# Substitutions in a minibinder against a SnoaL-like domain-containing protein

The target was a SnoaL-like domain-containing protein from Myxococcia.

Target sequence: MPTAEQMRSVLNRYLQGVTDHNVDAVLALLDDDVSVEDPVGGSAGTHVVGRDAVGEFFRKGFSRSQPHPTLTGPIHTTPGHEAAMAFTLGLTLGGQASEVDVIDVVEFNDAGKIVRLRAFWNPNEIRPAG

Starting binder: DQVEELLEMYERIRKTMSLGEAAAYFASILNLAGNLPEVLKRLKKRDPAAFREAIKYIRENPDQFEDLDEDEV

Backbone model:
């Protein structure tokens, strides 16, 4: 099982991979059977299972929105195998600089790979930035 | 419901930018959220001018909207 320090390290690398729009860097942190809900309760195509399908989801997301996450507090760890973080996500949508506040809740396997990522945000809360 | 909330968001967006800018922005939000076909069908009925501008933007940016089947909207 990953330690709190290991979970923090993986999530910082995840955020850096998202910032760099580097799909391979993100995929390296994922279990083969990973699932992603982004956003939780979103429509078809926002609940994705399997490393290949998640890779395509991130490739499309990076291309469509050029995301840039900025933590708004510390990464919160647990004595178990889950951690959570809050960040403001910068986005470019239709040529408009935008942002939305997000909470990710993340579960890890025994090898310290991400097995489940649930992103809490609502599209109707996306706002112009700057 | 969720679709109606998104259409209300469009109405707020439209107050702050031109029709073309608002349609492009809204289409891009819907694409990210995975709601694009469902909301576009309702937008077509509710605001045909906005719908046409959204379709124009989608056609101009095919790589961003690769999952949309226009025949189903």
């Amino acid at each position: 099982m990953p330690t709190a320090e290991q979970m923090r390290s993986v999530l910082n690398r995840y955020l850096q991979g998202v910032t760099d729009h580097n799909v391979d860097a993100v995929l390296a942190l994922l279990d083969d059977d990973v699932s992603v809900e982004d956003p939780v309760g979103g429509s078809a195509g926002t609940h994705v299972v399997g490393r290949d399908a998640v890779g395509e989801f991130f490739r499309k997301g990076f291309s469509r929105s050029q995301p840039h996450p900025t933590l708004t507090g510390p990464i919160h760890t647990t004595p178990g195998h889950e951690a959570a973080m809050a960040f403001t996500l910068g986005l470019t949508l239709g040529g408009q600089a935008s942002e939305v506040d997000v909470i990710d809740v993340v579960e890890f396997n025994d090898a310290g790979k991400i097995v489940r990522l649930r992103a809490f945000w609502n599209p109707n809360e996306i706002r112009p930035a700057g | 419901d969720q679709v109606e909330e998104l259409l209300e968001m469009y109405e707020r967006i439209r107050k702050t930018m031109s029709l073309g800018e608002a349609a492009a922005y809204f289409a891009s939000i819907l694409n990210l959220a995975g709601n694009l076909p469902e909301v576009l069908k309702r937008l077509k009925k509710r605001d045909p001018a906005a719908f046409r501008e959204a379709i124009k933007y989608i056609r101009e940016n095919p790589d961003q909207f690769e999952d949309l089947d226009e025949d189903e909207v």

All structures and binding outcomes here are computed predictions, with no measured affinities behind them.

## E8Q

E8, in the binder's first helix, had no lasting contact with the target. Its substitution by glutamine was expected to make little difference to binding. Q8 also stayed clear of the target, so the lost charge probably had no partner there. The starting binder remained the best design so far.

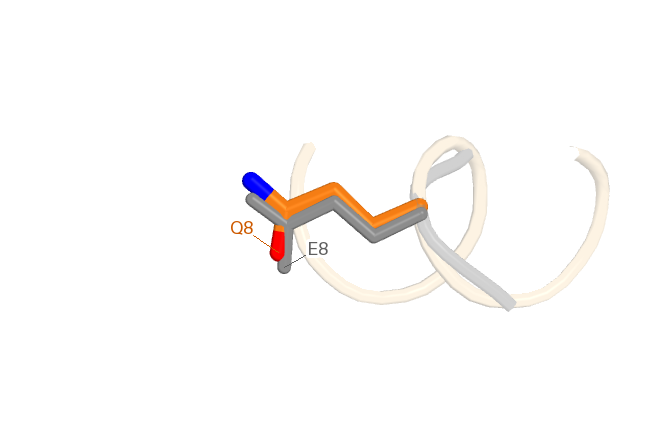
The E8Q site, with no target residue near enough to draw; close-ups show the old side chain in gray, the new one in orange and target residues in blue. Here and below, any dashes link polar atoms that lie close in one sampled model; only those that persist from model to model count as bonds in the text.

## L6V and N35S

L6, in the first helix, grazed the target's P123 and N124, while N35, in the third, hydrogen-bonded to its S43. This mutant was expected to hurt binding. V6 only brushed N124, and S35 only brushed S43. Hydrogen bonds from binder E5 to target N124 and binder Y25 to target S98 also disappeared, as did binder L32's packing on target L91. The shorter side chains may have fallen short of their partners, and neither was kept.

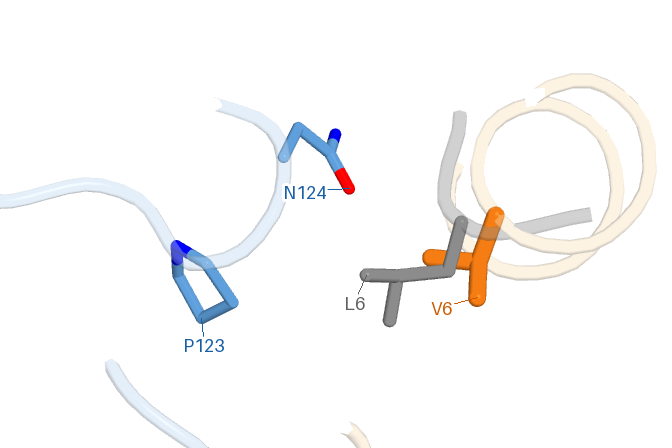
L6V with target P123 and N124.

## N35H and E66P

Histidine replaced N35, the hydrogen-bond partner of target S43, and proline replaced E66, a loop residue salt-bridged to target R59. The pair was expected to hurt and was dropped. H35 merely packed on S43, and P66 grazed target K60. The loop's backbone hydrogen bonding shifted from binder Q64 and target R64 to binder D63 and target S63. Loss of either original polar contact could have contributed.

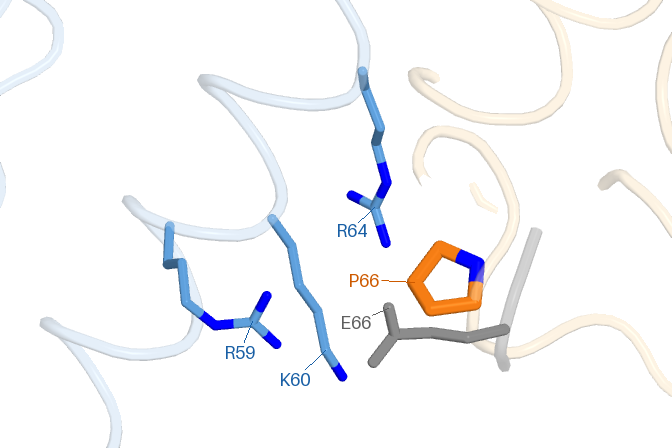
E66P with target R59, K60 and R64.

## E66L

Here E66, with its salt bridge to target R59, was changed alone. Leucine was expected to hurt binding, so glutamate stayed. L66 found no stable contact. A hydrocarbon side chain cannot pair with arginine's charge, and this isolated substitution suggested that the salt bridge mattered.

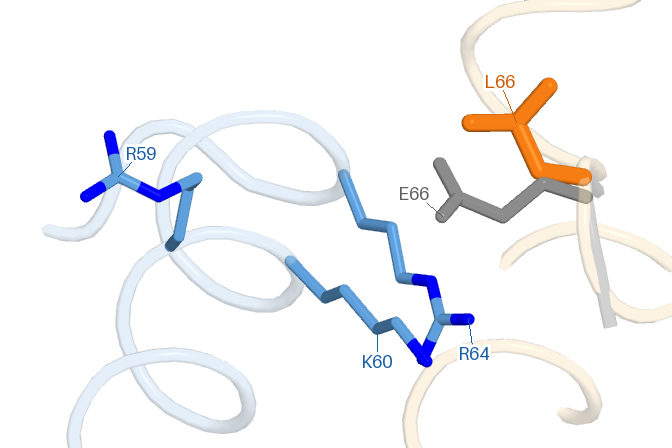
E66L with target R59, K60 and R64.

## G34K and E66K

Lysines replaced G34, a loop residue whose backbone hydrogen-bonded to target S43, and E66, the partner of target R59. The expected effect was to hurt binding, and the mutant was set aside. K34 kept the backbone bond and packed on target G45, T46 and F57, but lay near the like charge of R64. K66 lost touch with the target. Repulsion and the missing salt bridge probably outweighed the new packing and a new hydrogen bond from binder R12 to the target's N124 backbone.

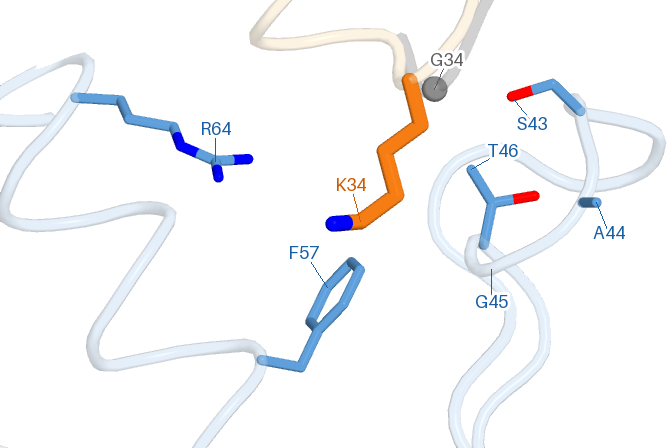
G34K with target S43, A44, G45, T46, F57 and R64.

## I29V

I29, in the second helix, packed against target I126. Shortening it to valine was expected neither to help nor to hurt appreciably. V29 lightly touched target L93, P123 and I126, while binder Y25 lost its bond to target S98 and binder L32 its contact with target L91. The site apparently tolerated a smaller hydrophobic residue, but I29 was retained.

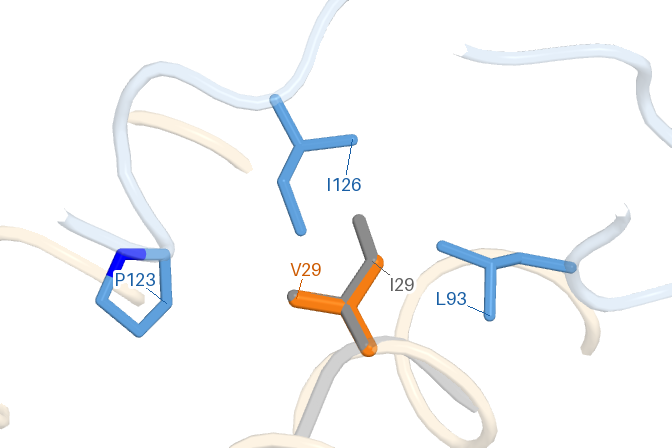
I29V with target L93, P123 and I126.

## Q64K and D67N

In the binder's loop, Q64 hydrogen-bonded through its backbone to target R64, and D67 formed salt bridges with target K60 and R64. Together, these substitutions were expected to hurt and were not adopted. K64 kept the backbone bond and added a bond to the target's S63 backbone, but N67 only skimmed K60. Both changes made the loop less negative, probably a poor match for this basic surface.

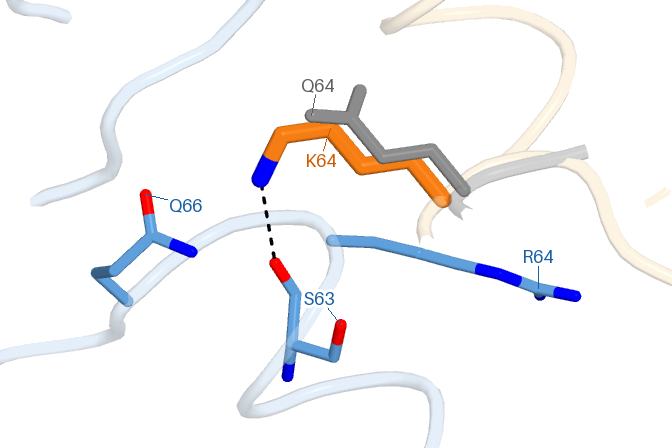
Q64K with target S63, R64 and Q66.

## A33W and E66P

A33, at the end of the second helix, packed on target P123 and hydrogen-bonded through its backbone to S43; E66 paired with target R59. This mutant was expected to hurt binding severely and was discarded. No reliable bound arrangement emerged, so its contacts could not be read. E66P had appeared earlier with a milder penalty, hinting that tryptophan was too bulky for the alanine's place, though A33W was never tried alone.

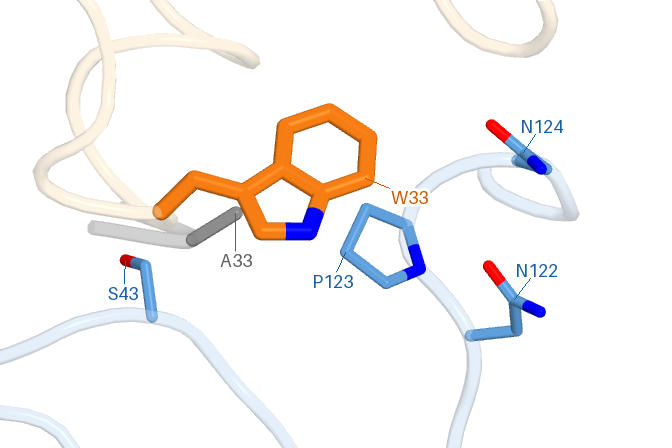
A33W with target S43, N122, P123 and N124.

## N31K and D67E

N31, in the second helix, packed on target R64, and D67 bridged to target K60 and R64. The combination was expected to hurt, leaving the best design so far unchanged. K31 put a positive charge near R64, and E67 made no persistent contact. Binder E66 also lost its salt bridge, and binder L32 lost target S65 and L91. Repulsion from K31 may have unsettled the surrounding interface.

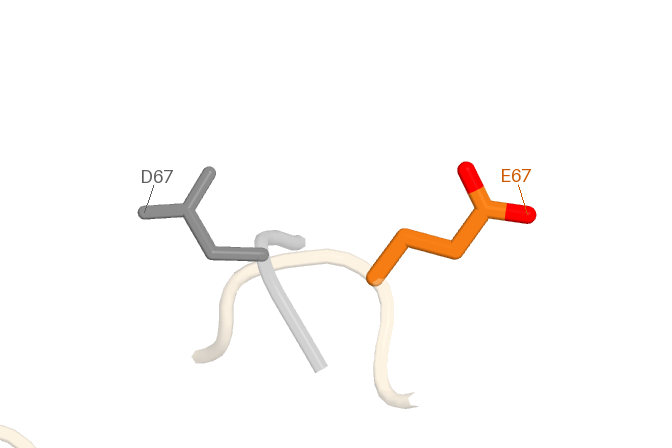
D67E, with the old binder overlaid on the new pose and no target residue near enough to draw.

## S28R

S28, in the second helix, packed on target L93 and hydrogen-bonded to the G94 backbone. Arginine was expected to hurt here and was not kept. R28 packed on L93 and G94 but bonded instead to the target's R64 backbone. Binder Q64 gained packing on that arginine, while binder N31 lost it, L32 lost target S65, and E66 lost its salt bridge. The long, positive side chain probably disturbed neighbours that serine had left room for.

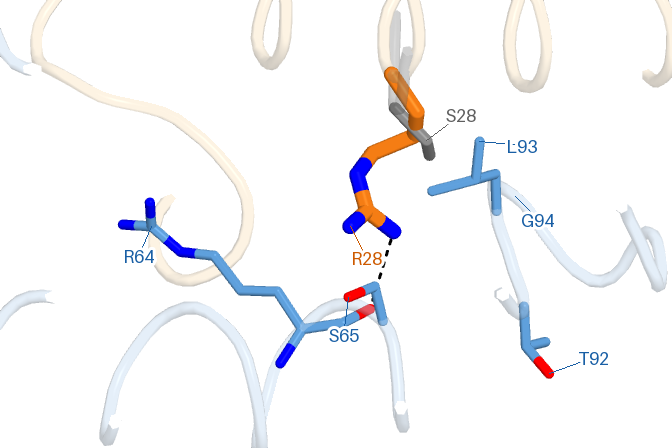
S28R with target R64, S65, T92, L93 and G94.

## Q2H and Y25P

Q2 had no lasting target contact, whereas Y25, in the second helix, packed on target L93 and Q96 and hydrogen-bonded to S98. The mutant was expected to hurt binding greatly and was dropped. H2 remained uninvolved, and P25 held only Q96. Binder N31 and L32 lost packing, despite gains at E5, R12 and A24. Proline was the likelier cause, since it reaches less far and tends to distort helices.

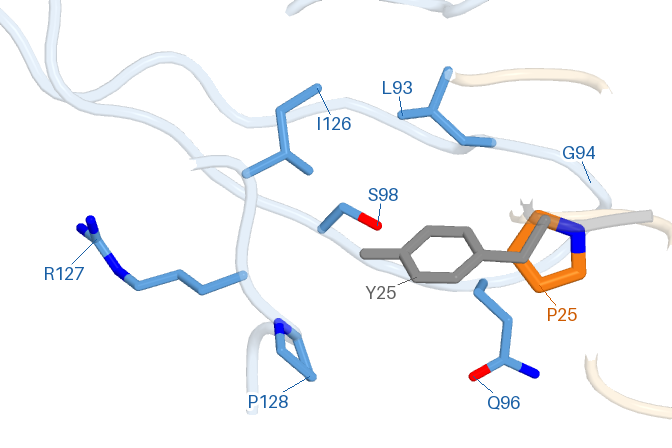
Y25P with target L93, G94, Q96, S98, I126, R127 and P128.

## E66A and D67R

E66 and D67 paired with the target's R59, K60 and R64. Replacing both acids was expected to hurt, and they stayed. A66 just touched target R64, and R67 had no regular partner. The loop had lost its salt bridges and probably its electrostatic attraction to this patch.

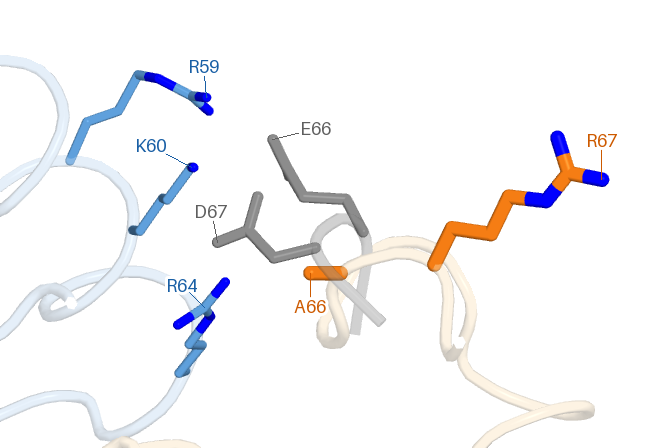
E66A and D67R with target R59, K60 and R64.

## Q2G

Q2, near the binder's amino terminus, made no sustained target contact. Glycine was expected to leave binding much as it was, and was not adopted. G2 made no such contact either, suggesting that this side chain contributed little to recognition.

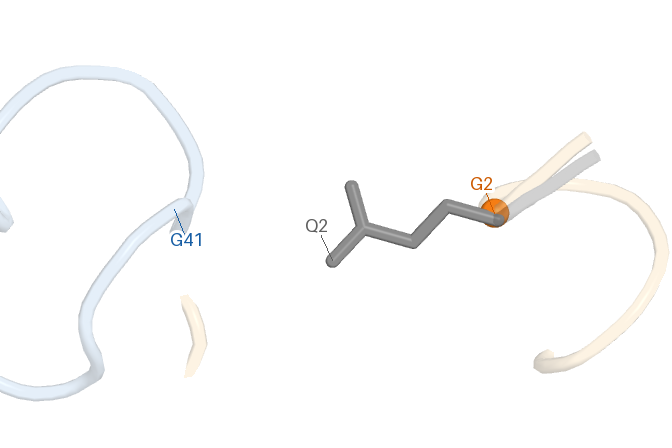
Q2G with target G41.

## A24D and D67E

A24, in the second helix, grazed target G94, and D67 paired with target K60 and R64. No clear change in binding was expected, so the best design so far stood. D24 still grazed G94, and binder N31 and L32 lost some packing. E67 again lacked a partner, but this time binder E66 took up salt bridges with K60 and R64. That compensation may explain why the mutant tolerated losing the aspartate.

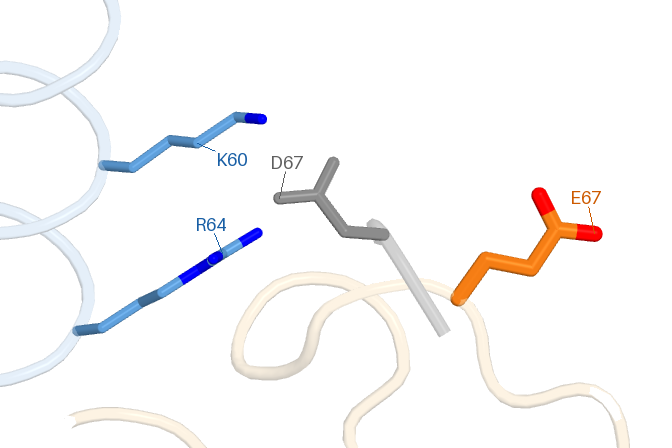
D67E with target K60 and R64.

## M9V and Y25Q

M9, in the first helix, packed on target N124 and I126; Y25 contacted target L93, Q96 and S98. The expected effect was roughly neutral, and neither substitution was kept. V9 retained only N124, but Q25 reproduced tyrosine's packing and hydrogen bond. Binder R12 and A24 gained contacts as N31 and L32 lost some. Unlike proline, glutamine apparently supplied enough reach while suiting the helix.

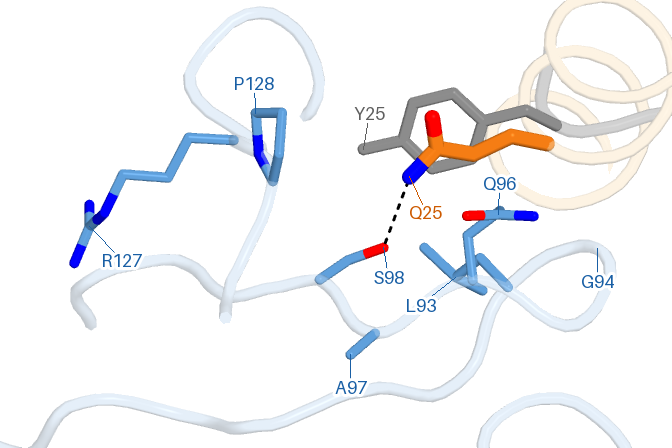
Y25Q with target L93, G94, Q96, A97, S98, R127 and P128.

## G20E and E53A

Neither G20, in the second helix, nor E53, in the fourth, was in regular contact with the target. The pair was expected to help, and this mutant became the best design so far. Neither new residue engaged the target, and binder G34 lost its backbone bond to target S43, so the contacts did not explain the gain. Both substitutions favor helices and might have steadied the binder's fold.

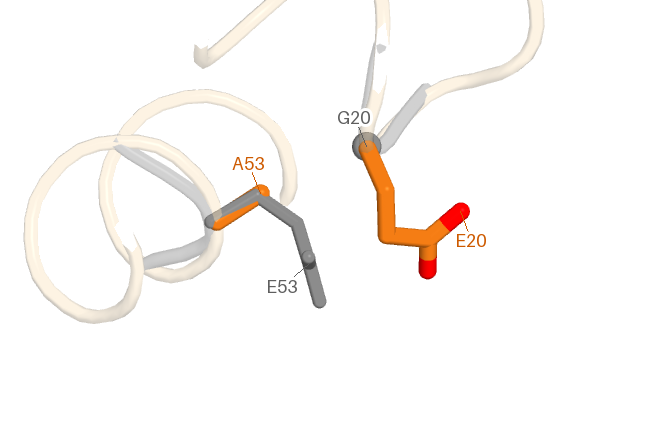
G20E and E53A, with no target residue near enough to draw.

## Y25F and Q64L

In the design carrying G20E and E53A, Y25 packed on target L93 and Q96 and hydrogen-bonded to S98. Binder Q64 packed on target R64 and bonded to it through the backbone. These substitutions were expected to help, and both were carried forward. F25 gave up the hydrogen bond but packed on L93, Q96, S98, I126 and P128, while L64 preserved glutamine's contacts. Without its hydroxyl, the ring may have settled better against the nonpolar surface, although the contribution of L64 could not be separated.

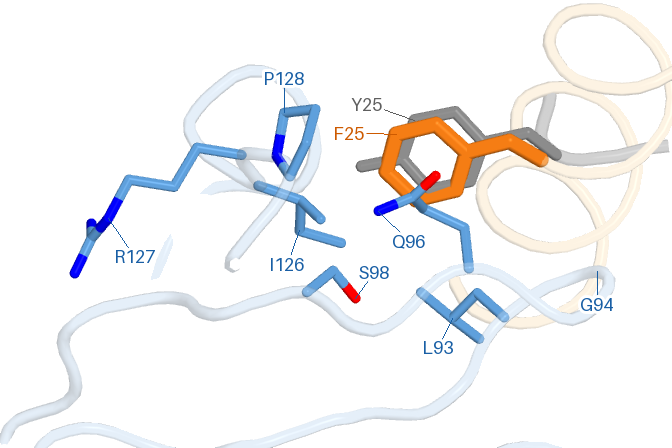
Y25F with target L93, G94, Q96, S98, I126, R127 and P128.

## M9H

In the best design so far, M9 packed only on target N124. Histidine was expected to help and was retained. H9 kept that packing and added hydrogen bonds to the target backbone at N124 and I126. Its polar ring probably satisfied backbone groups that neither methionine nor valine could bond to in this way.

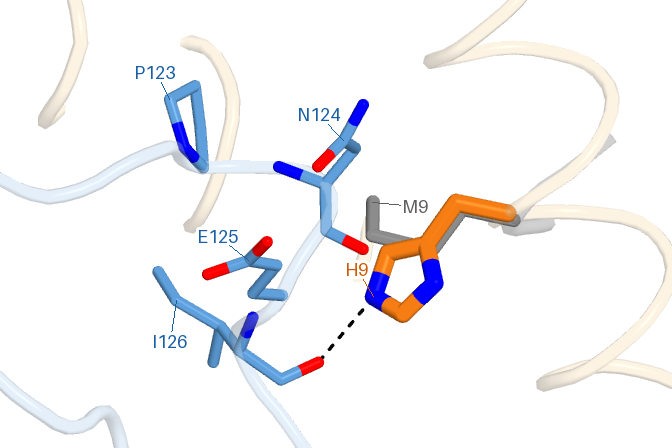
M9H with target P123, N124, E125 and I126.

## The final design

The best design overall combined M9H, G20E, Y25F, E53A and Q64L. It was predicted to bind far better than the starting binder, with a confidently modelled interface.

Final binder: DQVEELLEHYERIRKTMSLEEAAAFFASILNLAGNLPEVLKRLKKRDPAAFRAAIKYIRENPDLFEDLDEDEV

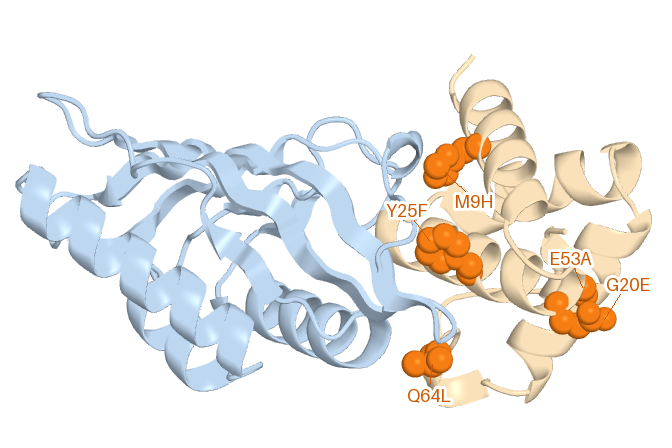
The final complex, with the target in pale blue, the binder in pale orange and side chains that differ from the start as orange spheres.

## What the target wants from a binder

The predictions favored a hydrophobic face on the binder's second helix, with F25, I29 and L32 covering target L93, W121, P123, I126 and P128 between them. Phenylalanine at 25 was part of an improved mutant, while glutamine there and valine at 29 were tolerated. Small residues appeared to suit binder position 28, beside target L93 and G94, and less certainly position 33, beside S43 and P123.

Around this core, the predictions favored polar partners: histidine at binder position 9 for the target's N124 and I126 backbone, supported by binder E5 bonding to N124. The target's R59, K60 and R64 were best served by an acidic loop, with glutamate at 66 and either aspartate at 67 or a neighbouring acid standing in for it. Leucine at binder position 64 was compatible with that loop.

The features to avoid, often inferred from paired substitutions, were positive charge near the basic patch at binder positions 28, 31, 34, 64, 66 and 67, loss of the acid at 66, proline at 25 and a bulky residue at 33.